Tuning a minibinder against a Leptospira helix-turn-helix protein

The target, a DNA-binding helix-turn-helix protein from Leptospira: MLEGIDLEKVKTKLNHFLDSKGFIDEELRLPDFATDVGLTTHQASYYLNRYLNMSFTDFLQFHRINEVKNMIRINANFNLLNIALECGFNSPSSFHRACIKFTGKSPRDLKKDIFSNESSSNTIPQKPKTQSDSFKDVDS

The starting minibinder, 74 residues long: NPMTKEEREDLMSATLSAGEENPEKIEEMIAEVKATLMALMKDPNASDADVEFFIILYMRLIKLAYKLRKAARQ

The binder lays its third helix across a mixed site. At one end are the target's acidic D25, E26, E27, D32 and D36. The middle includes its I24 and E86, and at the other end its hydrophobic I74 and F78 sit beside polar N75 and N77.

All structures and changes in binding here are computed, not measured. Each trial makes one substitution in the parent sequence, the best design so far, and only improvements carry forward.

Q: Would M59→E likely compromise the binder's hold on the target?

A: Yes, severely, the prediction says. The binder's M59 rests against target I24 and E67, while the variant finds no reliable pose. A negative charge probably sits badly between a hydrophobic side chain and another acid.

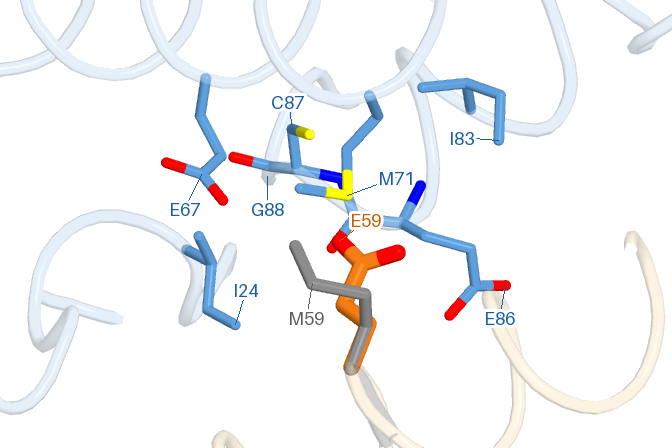
M59→E laid onto the parent's pose, with the old side chain gray, the new one orange, and target residues including I24 and E67 blue. In every panel, a dashed line is a polar contact in that particular model; only those that persist from model to model count as bonds in the text.

Q: Assuming the K63→Y variant were built, would it beat the parent sequence at binding?

A: Probably not; it is predicted to fall far short. The binder's K63 forms a salt bridge with target E26 and hydrogen-bonds to the backbone of target E86. Tyrosine cannot supply that charge, and the variant cannot be placed with confidence.

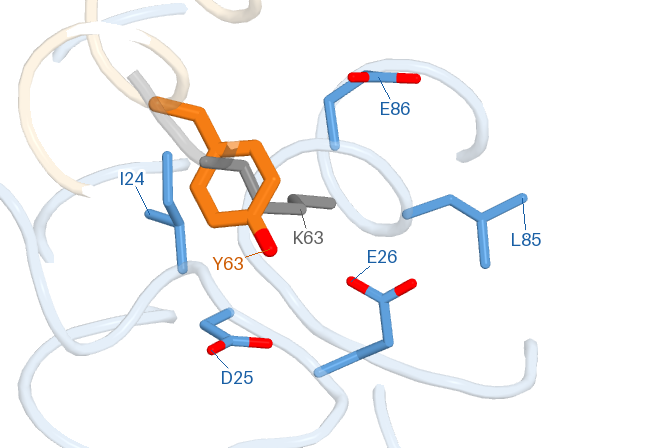
K63→Y near target I24, D25, E26 and E86.

Q: If we swap in I62→H, does the binder hold on any differently?

A: Yes, it is predicted to hold better, and H62 joins the parent sequence. Isoleucine touches target K21 and I24, while histidine keeps only K21. Elsewhere, binder M59 reaches target M71 and binder R69 hydrogen-bonds to target S20, though binder K63 loses its backbone bond. The benefit may come from this resettling.

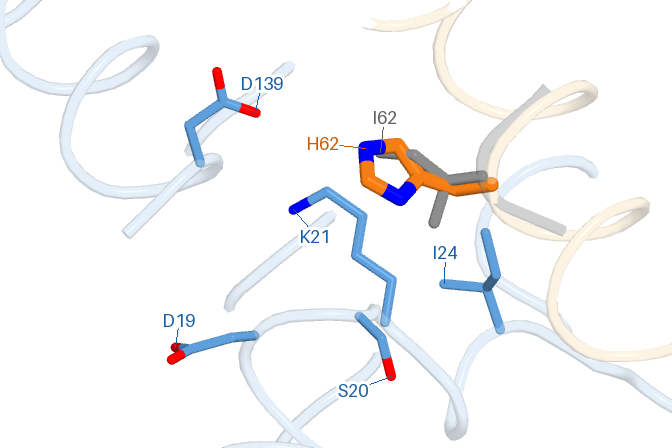
I62→H beside target S20, K21 and I24.

Q: Is binding enhanced by M59→S?

A: No, predicted binding is greatly diminished. Serine hydrogen-bonds to the backbone of target E86 but gives up methionine's packing against target K21, I24, E67 and M71. A small polar group apparently cannot replace that nonpolar bulk.

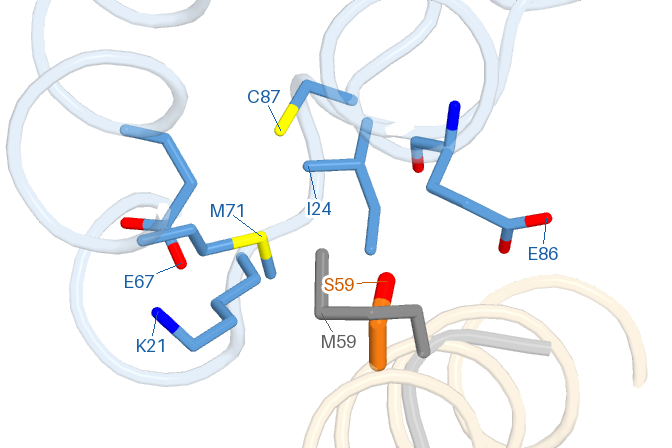
M59→S among target I24, E67, M71 and E86.

Q: In what direction, if any, would M38→D move binding?

A: Predicted binding stays put, so M38 remains. Neither side chain makes lasting contact with the target from this spot on the binder's second helix. Binder R69 loses its bond to target S20 at no evident cost.

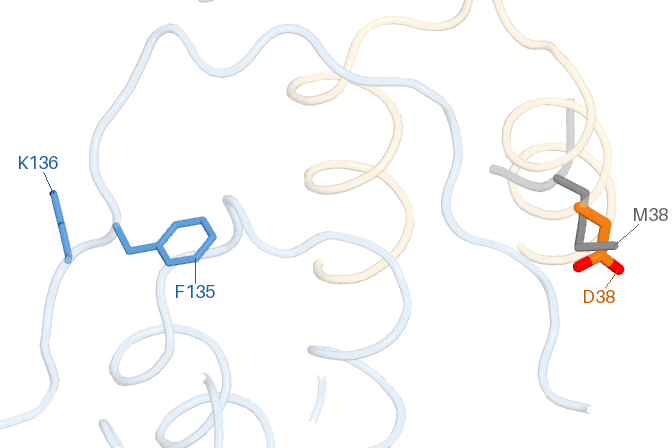
M38→D with target F135 and K136.

Q: Which direction does binding move with R73→Y?

A: Sharply downward, as modelled. The binder's R73 pairs with target D36, leans on T35 and hydrogen-bonds to the D32 backbone. Tyrosine only grazes D36, suggesting that this acidic edge needs arginine's charge and flexible reach.

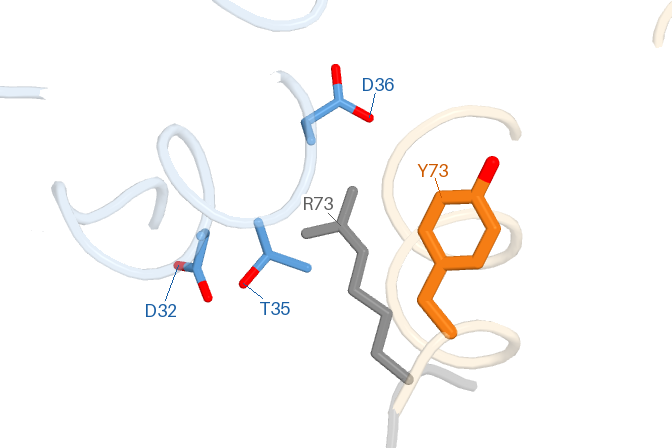
R73→Y beside target D32, T35 and D36.

Q: Would R60→E likely compromise the binder's hold?

A: Yes, a large loss is predicted. The binder's R60 makes a salt bridge with target E86. Reversing the charge probably turns attraction into repulsion, and no dependable bound arrangement emerges.

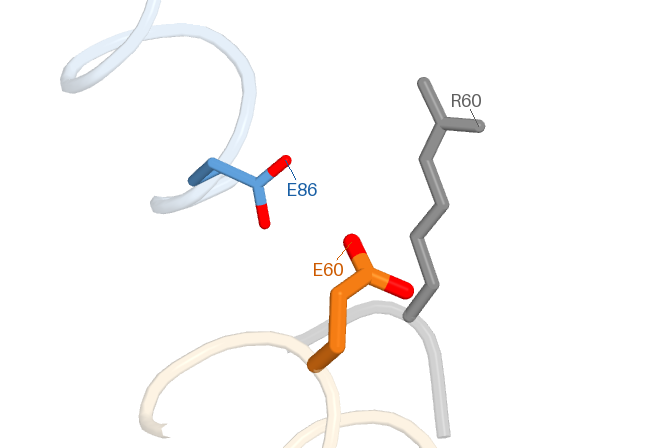
R60→E with target E86.

Q: If built, would the M59→L variant bind better than the parent sequence?

A: Most likely, yes, according to the prediction, and L59 is kept. Leucine lets go of target K21 but still meets I24, E67 and M71, while binder K63 regains its bond to the target's E86 backbone. Unlike glutamate or serine, leucine preserves the hydrophobic filling, and being less flexible than methionine may help it settle.

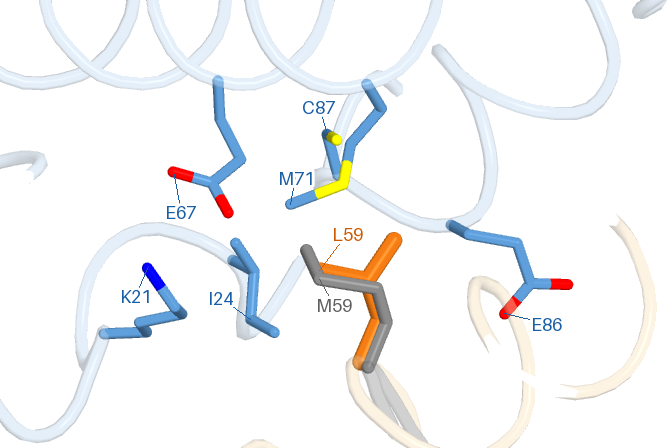
M59→L among target K21, I24, E67 and M71.

Q: With Y66→Q swapped in, does the binder hold on any differently?

A: Yes, its computed hold is much weaker. Glutamine retains the hydrogen bond to target D36 but loses tyrosine's contacts with target F17 and L28. The aromatic ring's broad packing surface seems to make the difference.

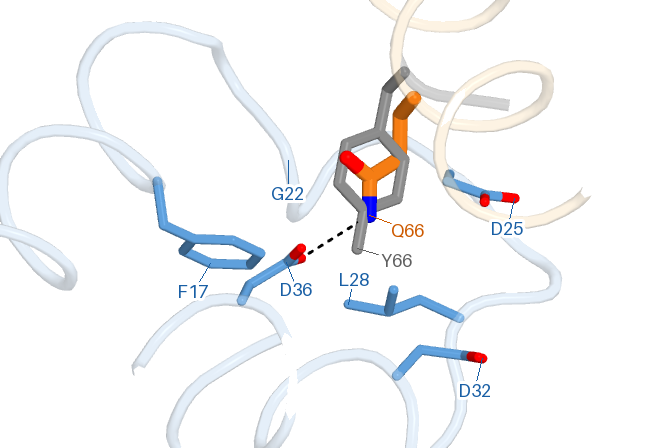
Y66→Q near target F17, G22, L28 and D36.

Q: Does H62→R enhance binding?

A: No, binding is expected to diminish. In the current parent, binder H62 nestles against target S20 and K21 and hydrogen-bonds to the S20 backbone. Arginine merely brushes these and nearby residues, and binder L59 loses touch with target E67. The longer side chain may fit less snugly.

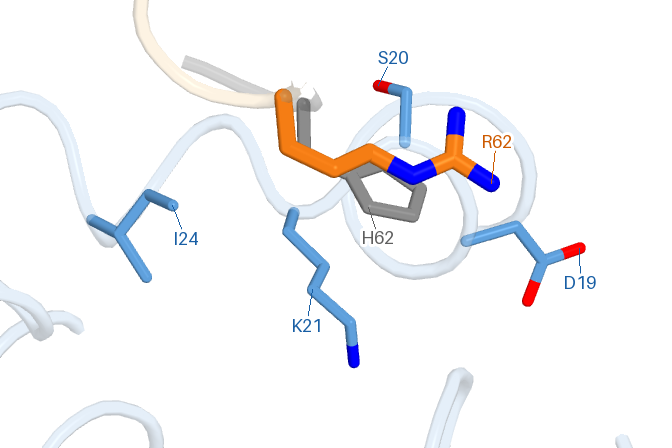
H62→R beside target D19, S20, K21 and I24.

Q: In what direction, if any, would K63→I move binding?

A: Steeply downward, by prediction. Isoleucine still lies against target I24 and D25, but the salt bridge to target E26 and the bond to the E86 backbone disappear. Taken with the tyrosine trial, this points to a need for lysine's charged tip.

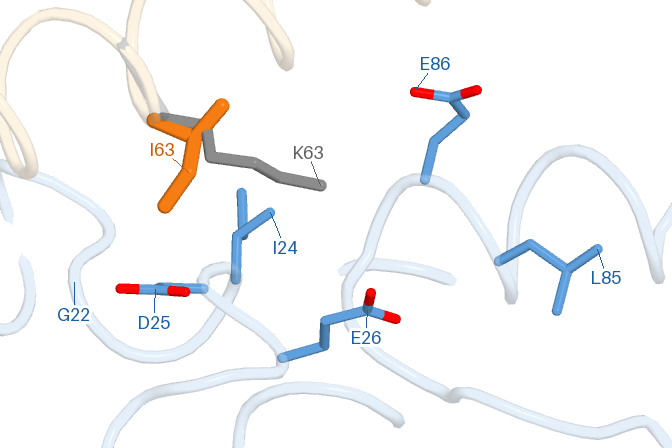
K63→I near target I24, D25, E26 and E86.

Q: Which way does binding move with E52→Q?

A: Predicted binding moves upward, and Q52 enters the parent sequence. Glutamine keeps the contact with target F78 and adds hydrogen bonds to target N75 and the N77 backbone, while neighboring binder residues gain packing. Its amide can donate hydrogen bonds, which charged glutamate cannot, and that plausibly suits this loop.

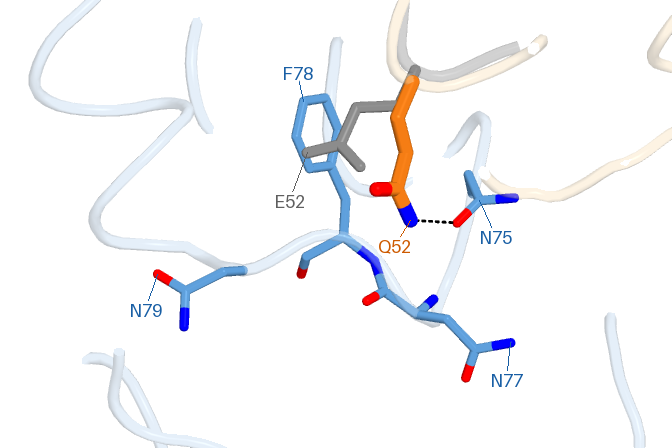
E52→Q beside target N75, N77 and F78.

Q: Is I55→A likely to compromise the binder's hold?

A: Unlikely; the modelled hold stays about the same, and I55 remains. Alanine touches the same target residues, M71, I74 and F78. New contacts elsewhere, including binder L37 against target I74, may offset its smaller size.

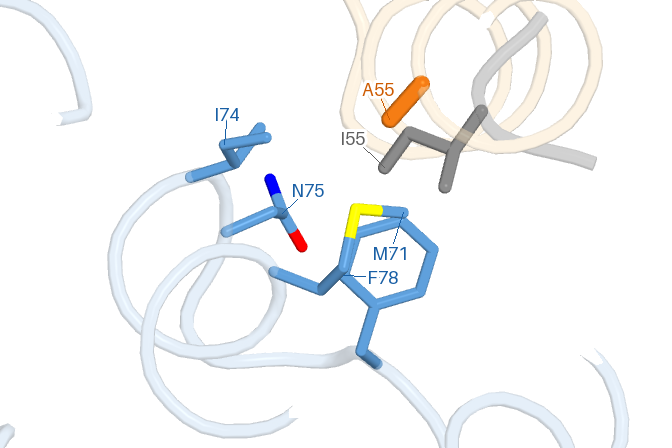
I55→A among target M71, I74 and F78.

Q: Assuming the Q52→T variant were built, would it beat the parent sequence?

A: Probably not; its predicted binding falls short. Threonine stays against target F78 but makes neither of glutamine's hydrogen bonds, and binder D48 loses its bond to target N75. Though polar, threonine is probably too short to reach those partners.

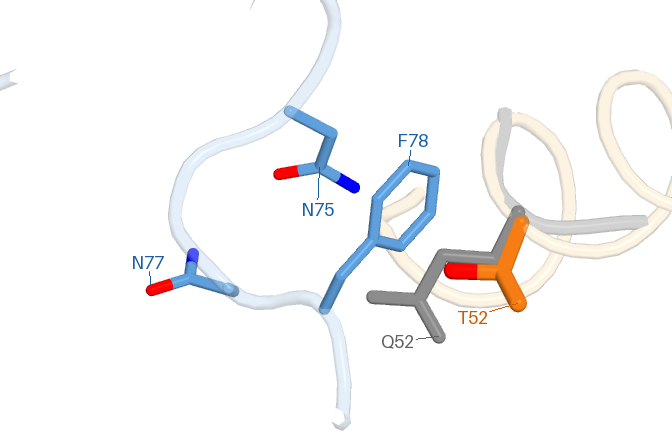
Q52→T beside target N75, N77 and F78.

Q: If we swap in K67→R, does the hold change?

A: Not really; the prediction is much as before, so K67 stays. Arginine keeps the salt bridges to target D25 and E27 and adds one to E26, while binder Q52 and K63 lose bonds to the target's backbone. Either positive side chain appears to serve.

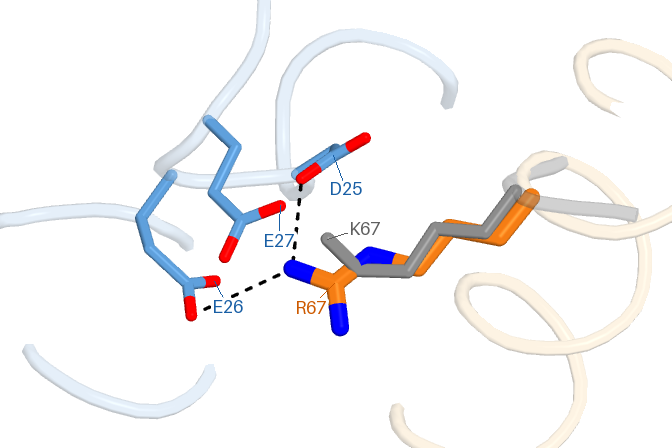
K67→R near target D25, E26 and E27.

Q: Is binding enhanced by M41→A?

A: No, it is predicted to be essentially unaltered, and M41 is retained. Alanine scarcely reaches target I74, where methionine rests. Binder L37 and M38 now contact that residue, perhaps compensating.

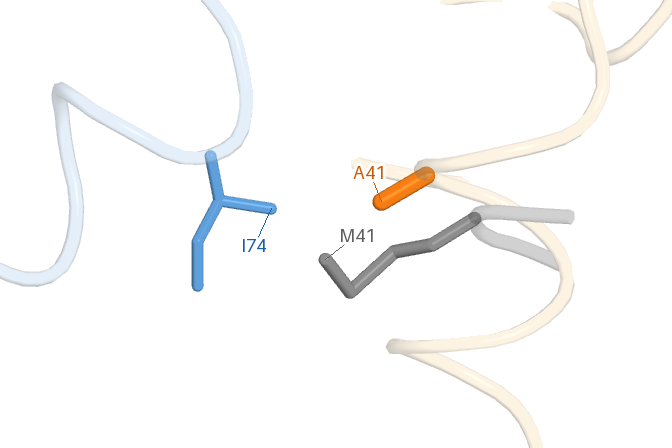
M41→A with target I74.

The best design carries E52→Q, M59→L and I62→H. It has a confidently modelled interface and is predicted to bind far better than the start.

Its sequence: NPMTKEEREDLMSATLSAGEENPEKIEEMIAEVKATLMALMKDPNASDADVQFFIILYLRLHKLAYKLRKAARQ

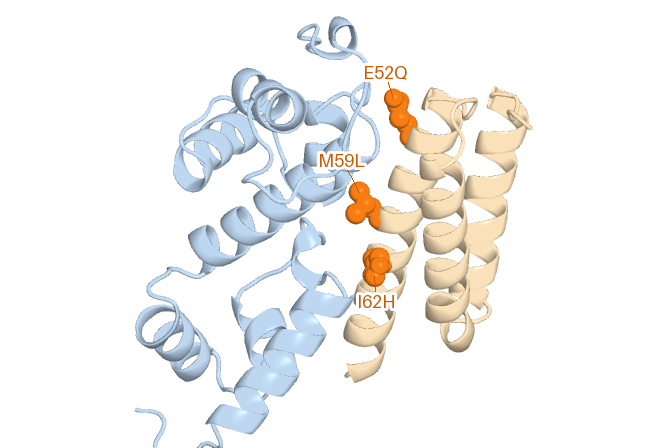
The final complex, with the target pale blue, the binder pale orange, and the substituted Q52, L59 and H62 side chains as orange spheres.

So what does this target want? The predictions favor a binder helix that meets the target's acids with positive charge: R60 for target E86, K63 for target E26, lysine or arginine at 67 for target D25 and E27, and R73 for target D36. Binder K70 also pairs with acids, though no trial tests it.

Among those charges, the predictions favor leucine at binder position 59 against target I24 and M71, tyrosine at 66 against target F17 and L28, histidine at 62 beside target K21, and glutamine at 52 bonding to the target's N75 and N77. Binder positions 38, 41 and 55 each tolerate the one substitution tried.

On the binder, they argue most strongly against an acid at 59 or 60, serine at 59, uncharged replacements at 63 or 73, and removing the ring at 66. Arginine at 62 and threonine at 52 carry smaller but clear predicted costs.